The target is a DUF1579 domain-containing protein from Chitinimonas.

Target sequence: MSMNEAALAEHRWLARLVGEWAYESECDMGPEQGTGKMSGTEIVRPFGDLWVIGEGSYGSGADSWQSIITLGYHIVDKRFVGTFVANTMTHMWVYSGTLEGDTLTLDAEGPDFHSGKTTQYQDILQIQDSASRTLTSRMLTAEGQWVQIMKASYRRKA

Starting nanobody, numbered sequentially along the chain: QVQLQESGGGLVQAGGSLRLSCAASGRTFMIFIVGWFRQAPGKEREFVAAVFWSVGSTYNADSVKGRFTISRDNAKNTVSLQMNSLKPEDTAVYYCAADLTIDRPIDDFKYWGQGTQVTVSS

Co-folded model of the target and the binder:
């Protein structure tokens, strides 16, 4: 009797994230390009056939920080699931997501920085090709408008 | 490790304009969000506007939408608040504040300036 659940197409889609990635935040908006950019590395490893775990490392020396993301697909609920933590914050991001094409939208709840209540967030991961992907984060305002709060580009390391 | 300094406050007649500036120094590359807050005498401090540092997206309180504009100049490590169509109820001490994450409450941002007075006379 096998104890392993068989991988579905959704699990195999997540496996495309496996590898080593160079991270760059998009801090070059405004009149000066390249100023203040942050860079780093994310290593994504399989955890069996049903999950991936990404470990990010950003900055250097005293300014460094790290992250862990877990991603899977829950077969019964037919949704992507996962978590994100960073060593600079105490809020654990818990994901529920949907995949359309090569765009994975991860919904989460998190703190509303000005009210002390919770609001909705989305982390939007897009595979562009075998060597590149992006992550865009946005927050839902009290007025029902999405505000982009972060964008990052990842390139596969040779 | 981030230090913030406001400037540009003063006295202005109702209907007038002012531009506040917030200079950031120290480890500014770690900033995630910068905001303007204000506190009138006898009232709680309230949120005015914020900018998300890396992407430049902005978010304004309803009370100032259409009148105030927050903007960022990463080259100078400054954030500005352009205040137009000022009203006597905009009279307050205005504070610049910054945080390195999004998970802190509004009144618990890690770094705060000392404030600049804005007085709007009718």
């Amino acid at each position: 009797m096998s104890m392993n659940e068989a991988a579905l197409a959704e699990h195999r889609w997540l496996a495309r994230l496996v590898g080593e990635w160079a991270y760059e935040s998009e801090c070059d908006m405004g009149p000066e390009q390249g100023t203040g950019k942050m860079s780093g590395t994310e290593i994504v490893r399989p955890f069996g056939d049903l999950w991936v775990i990404g470990e990010g490392s950003y900055g250097s020396g005293a300014d460094s920080w790290q992250s862990i993301i877990t991603l899977g697909y829950h077969i019964v609920d037919k949704r992507f699931v996962g978590t994100f933590v960073a060593n600079t914050m105490t809020h654990m991001w818990v994901y529920s997501g949907t995949l359309e094409g090569d765009t994975l939208t991860l919904d989460a709840e998190g703190p509303d920085f000005h009210s002390g209540k919770t609001t909705q967030y989305q982390d939007i991961l897009q595979i562009q090709d075998s060597a590149s992907r992006t992550l865009t984060s946005r927050m839902l305002t009290a007025e029902g408008q999405w505000v982009q709060i972060m964008k990052a580009s990842y390139r596969r390391k040779a | 490790q981030v230090q913030l300094q406001e400037s540009g406050g003063g006295l202005v007649q109702a209907g007038g304009s002012l531009r506040l500036s917030c200079a950031a120094s120290g480890r500014t590359f770690m900033i995630f969000i910068v905001g303007w807050f204000r506190q009138a005498p006898g009232k709680e401090r309230e949120f005015v506007a914020a900018v998300f540092w890396s992407v430049g997206s902005t978010y304004n309180a309803d009370s100032v939408k259409g009148r105030f504009t927050i903007s960022r100049d990463n080259a100078k490590n400054t954030v500005s608040l352009q205040m137009n169509s000022l009203k006597p109820e905009d009279t307050a001490v205005y504070y610049c504040a910054a945080d390195l994450t999004i998970d802190r409450p509004i009144d618990d941002f890690k770094y705060w300036g000392q404030g600049t007075q804005v007085t709007v006379s009718s």

Every structure and binding effect described here was computed by a predictive model, and none was measured.

The first step, F52T+Y59H+R104I, was predicted to diminish binding sharply. In the binder's CDR2, F52 had rested against target residues F113, V147 and I149, while Y59 had touched F113 and T141 and hydrogen-bonded to H114. Binder R104, in CDR3, had only grazed the target. The variant could not be placed reliably. Shrinking two aromatic side chains was a plausible cause, though the three mutations could not be separated.

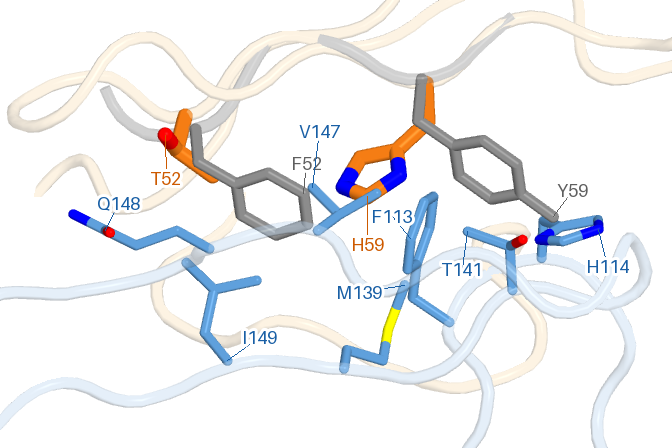
F52T and Y59H overlaid on the earlier pose, with old side chains gray, new ones orange and target residues, including F113, H114 and I149, blue. The close-ups each come from a single predicted structure, whose polar contacts are dashed; the text goes by what most predictions agree on, which may be fewer bonds.

V55L gave a much poorer predicted binder. This CDR2 valine had sat against the target strand at I149, M150 and K151. With leucine, no dependable binding arrangement emerged, suggesting that keeping the side chain hydrophobic was not enough.

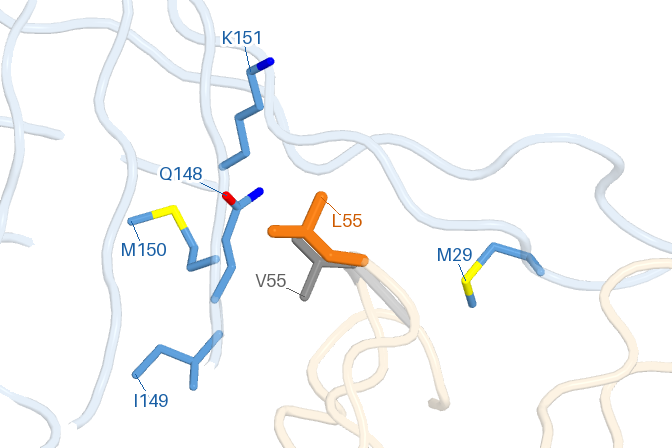
V55L beside target I149, M150 and K151.

With V55W, the nanobody was predicted to bind far more weakly. Tryptophan also left the complex unresolved. Both replacements were larger than valine and lacked its branch next to the backbone, so this spot may need a compact shape.

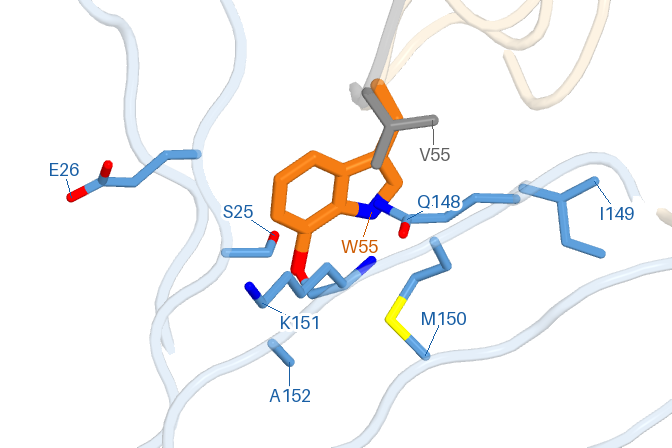
V55W with target S25, E26 and I149 to K151.

I102R, in CDR3, was predicted to boost binding. Isoleucine had leaned on the target's W93 and Y121. Arginine kept both contacts and added a salt bridge to target D123, probably because its long stem could lie along the rings while its charged tip reached the acid. This variant became the parent sequence.

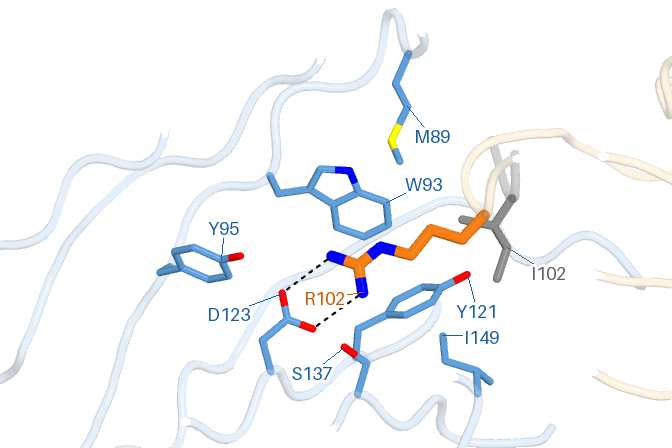
I102R among target W93, Y121 and D123.

L100F left predicted binding about the same. Neither leucine nor phenylalanine at this CDR3 position made a lasting contact with the target, and the parent sequence was retained.

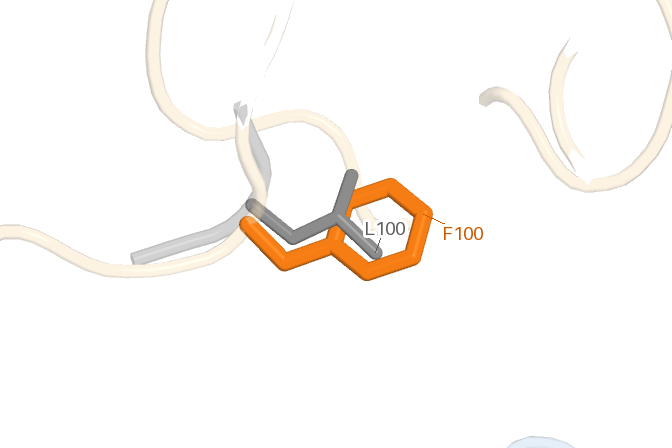
L100F, with no target residue near enough to draw.

S57H was predicted to diminish binding greatly. The CDR2 serine had formed a hydrogen bond to the backbone of target Q148, and the histidine variant had no trustworthy pose. A small hydroxyl can approach a strand closely, whereas a ring may have been too bulky.

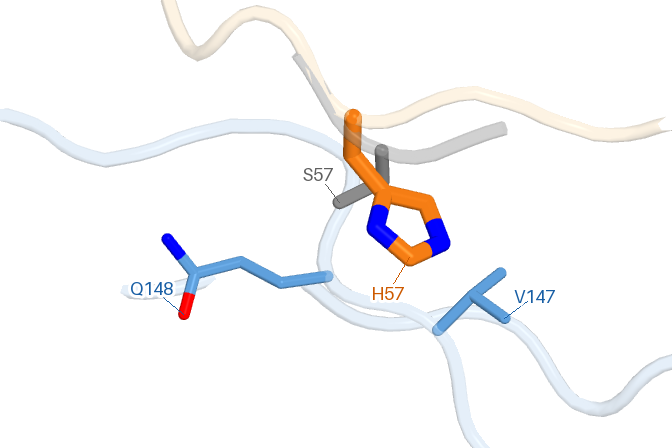
S57H next to target V147 and Q148.

F32V+S54N+R102K made little difference to predicted binding. The nanobody nevertheless shifted on the target. In CDR1, position 32 lost its contact with target I149, while in CDR2, N54 traded serine's contact with target C27 for hydrogen bonds to S25 and the backbone of E26 and K151. Binder K102 disengaged, but binder R104 took over the target's W93 and D123. Gains and losses may have cancelled, and the parent sequence stayed.

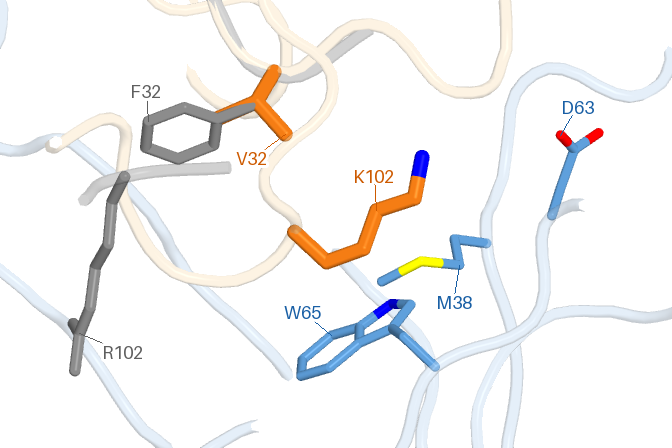
R102K and F32V, with the old binder overlaid on the new pose and target M38, D63 and W65 drawn.

M30R+S54Q+L100F produced a better predicted binder. In CDR1, methionine had touched target M38 and D63, whereas arginine lay against D63 and W65 and hydrogen-bonded to the D63 backbone. Binder Q54 reached the backbone of target E26 and K151, forming hydrogen bonds that serine had lacked. Binder F100 again made no steady contact. Since L100F alone had been neutral, the gain probably came from position 30, position 54 or both. All three mutations entered the parent sequence.

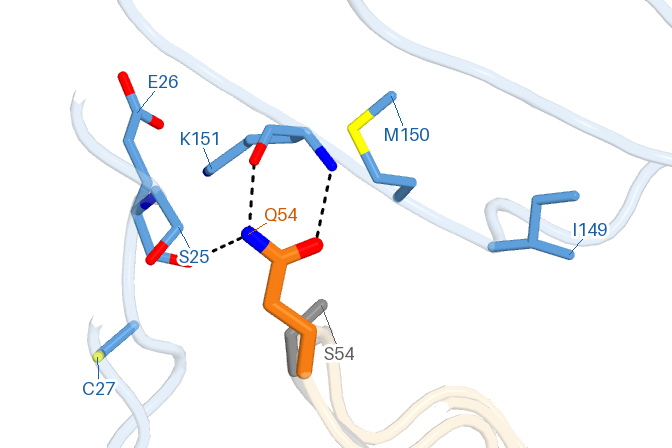
S54Q near target E26, C27 and K151.

F52G was predicted to bind much more weakly. Glycine removed the ring that had covered the target's F113, V147 and I149, and the model found no convincing complex. Lost hydrophobic contact, perhaps with a floppier CDR2, was the likely reason.

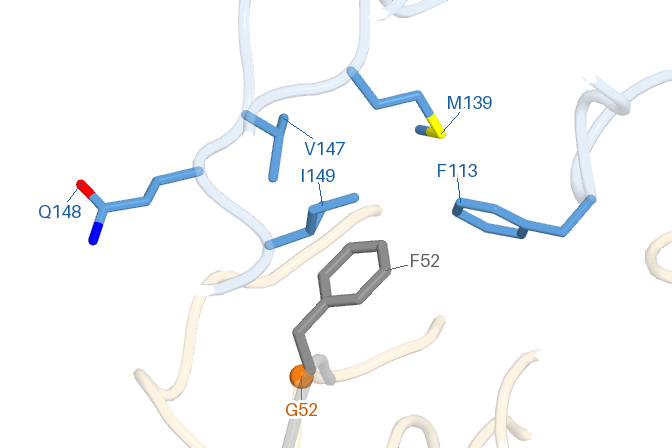
F52G overlaid on the earlier pose, facing target F113, V147 and I149.

With P105L, the binder was predicted to bind more tightly. The CDR3 proline had only skimmed target P111, D112, F113 and G116. Leucine settled against F113 and G116, apparently giving that aromatic ring a fuller hydrophobic partner, although binder F52 stopped touching it. P105L joined the parent sequence.

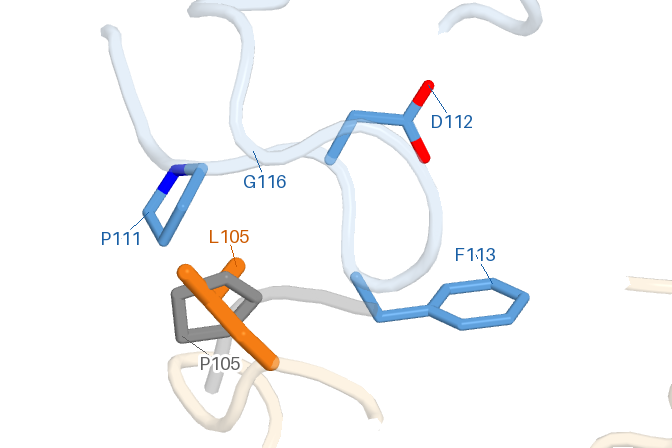
P105L alongside target P111, D112, F113 and G116.

R27Y+Y59W+F109S was a poorer predicted binder. Tyrosine at CDR1 position 27 gave up the salt bridge to target D63, and serine at CDR3 position 109 no longer reached target F113. Binder W59 gained a hydrogen bond to target E143, but lost tyrosine's bonds to H114 and the A142 backbone, along with its F113 contact. The backbone hydrogen bond between binder I106 and target F113 also disappeared. Any of these losses could have contributed.

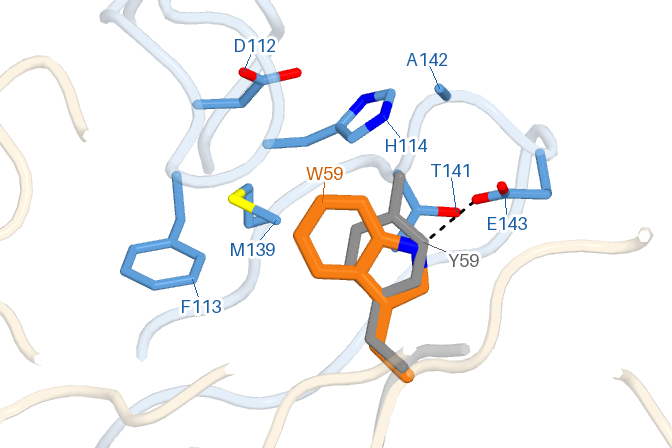
Y59W near target F113, H114, T141 and E143.

F32W+I33P+L105M was predicted to diminish binding severely. The pose moved, and binder positions 32 and 33 in CDR1 let go of target I149 and F113, respectively. Binder M105 kept target G116 but not F113. Proline may have distorted CDR1, where F29 and R30 also lost contacts, but no mutation was tested alone here.

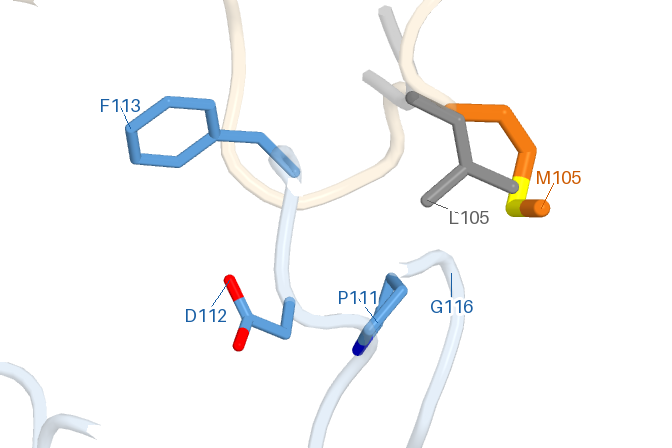
L105M beside target F113 and G116.

Predicted binding diminished with L105G. Glycine hardly touched the target F113 that leucine had pressed against, and neighboring binder I106 stopped packing on that ring too. Together with the proline comparison, this suggested that position 105 benefits from a hydrophobic side chain with some reach.

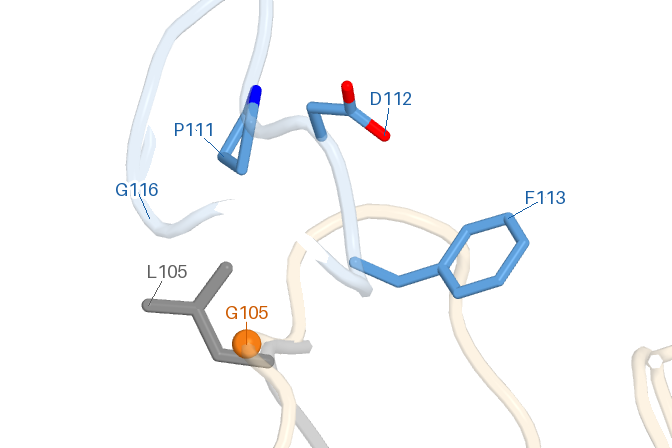
L105G with target P111, D112, F113 and G116.

R102K, this time alone, was predicted to bind more weakly. Lysine preserved the salt bridge to target D123 and the contacts with W93 and I149, but lost M89 and Y121, including a hydrogen bond to the latter. Charge alone therefore seemed insufficient, and arginine's broad, flat tip probably suited this aromatic site better. The neutral result with lysine earlier had involved two other mutations and a different pose.

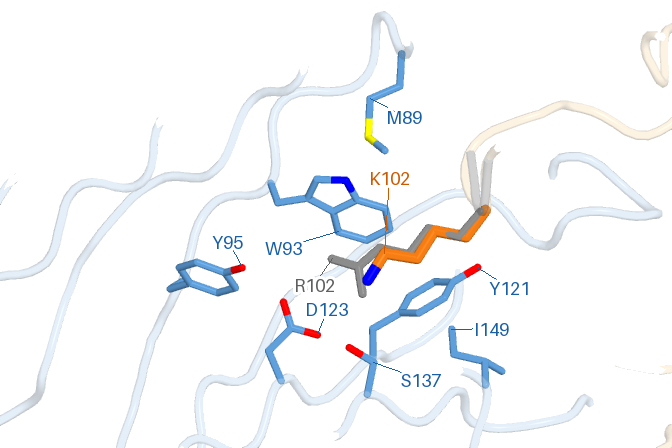
R102K among target M89, W93, Y121 and D123.

F52L gave a far poorer predicted binder. Phenylalanine had been resting on target V147 and I149, and with leucine the nanobody could not be positioned with any certainty. Threonine, glycine and leucine had now all appeared in much weaker predicted binders, pointing to a need for the ring's size or flatness.

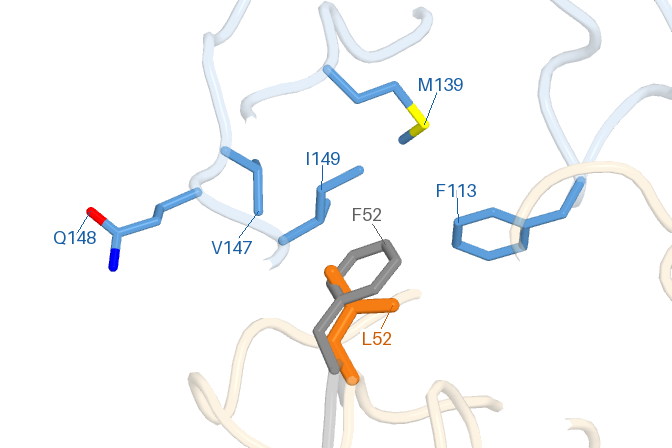
F52L overlaid on the earlier pose near target V147 and I149.

I33L+T101N+R102L was predicted to diminish binding. Binder L33 still touched target F113, and N101 in CDR3 kept target M89 while hydrogen-bonding to the backbone of T88, which threonine had simply rested against. Binder L102 touched target F113 and Y121 but gave up W93 and the D123 salt bridge. That loss was the likeliest cause, given isoleucine's earlier showing, though it was not isolated.

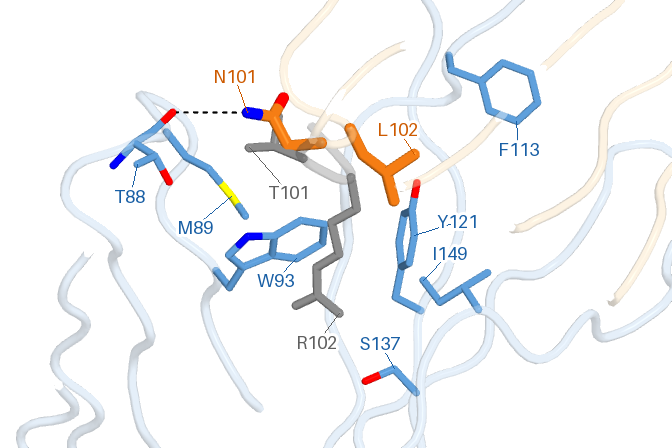
R102L and T101N near target T88, M89, W93 and Y121.

The best design overall carried M30R+S54Q+L100F+I102R+P105L. It was a far better predicted binder than the starting nanobody, and its interface was modelled with confidence.

Final sequence: QVQLQESGGGLVQAGGSLRLSCAASGRTFRIFIVGWFRQAPGKEREFVAAVFWQVGSTYNADSVKGRFTISRDNAKNTVSLQMNSLKPEDTAVYYCAADFTRDRLIDDFKYWGQGTQVTVSS

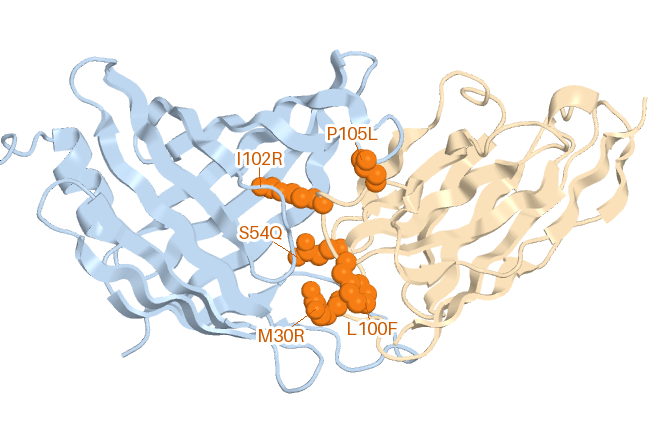
The whole final complex, with the target pale blue, the binder pale orange and side chains that differ from the start as orange spheres.

The predictions favored a hydrophobic collar around the target's F113, supplied by binder I33, F47, A50, Y59, L105, I106 and F109. Leucine did better than proline or glycine at 105, and the hydrogen bonds of Y59 and I106 accompanied that packing. Along the target strand from V147 to K151, they favored phenylalanine at binder position 52, compact valine at 55 and a small hydrogen-bonding serine at 57.

At binder position 102, the preferred side chain was arginine, able both to lie against target W93 and Y121 and to pair with D123. With less individual evidence, the predictions also supported binder arginines at 27 and 30 near target D63 and an amide at 54 reaching the target backbone, while position 100 appeared indifferent to leucine or phenylalanine. The changes to avoid were shrinking binder residue 52, enlarging 55 or 57, stripping the side chain from 105, and treating lysine as an equal substitute for R102.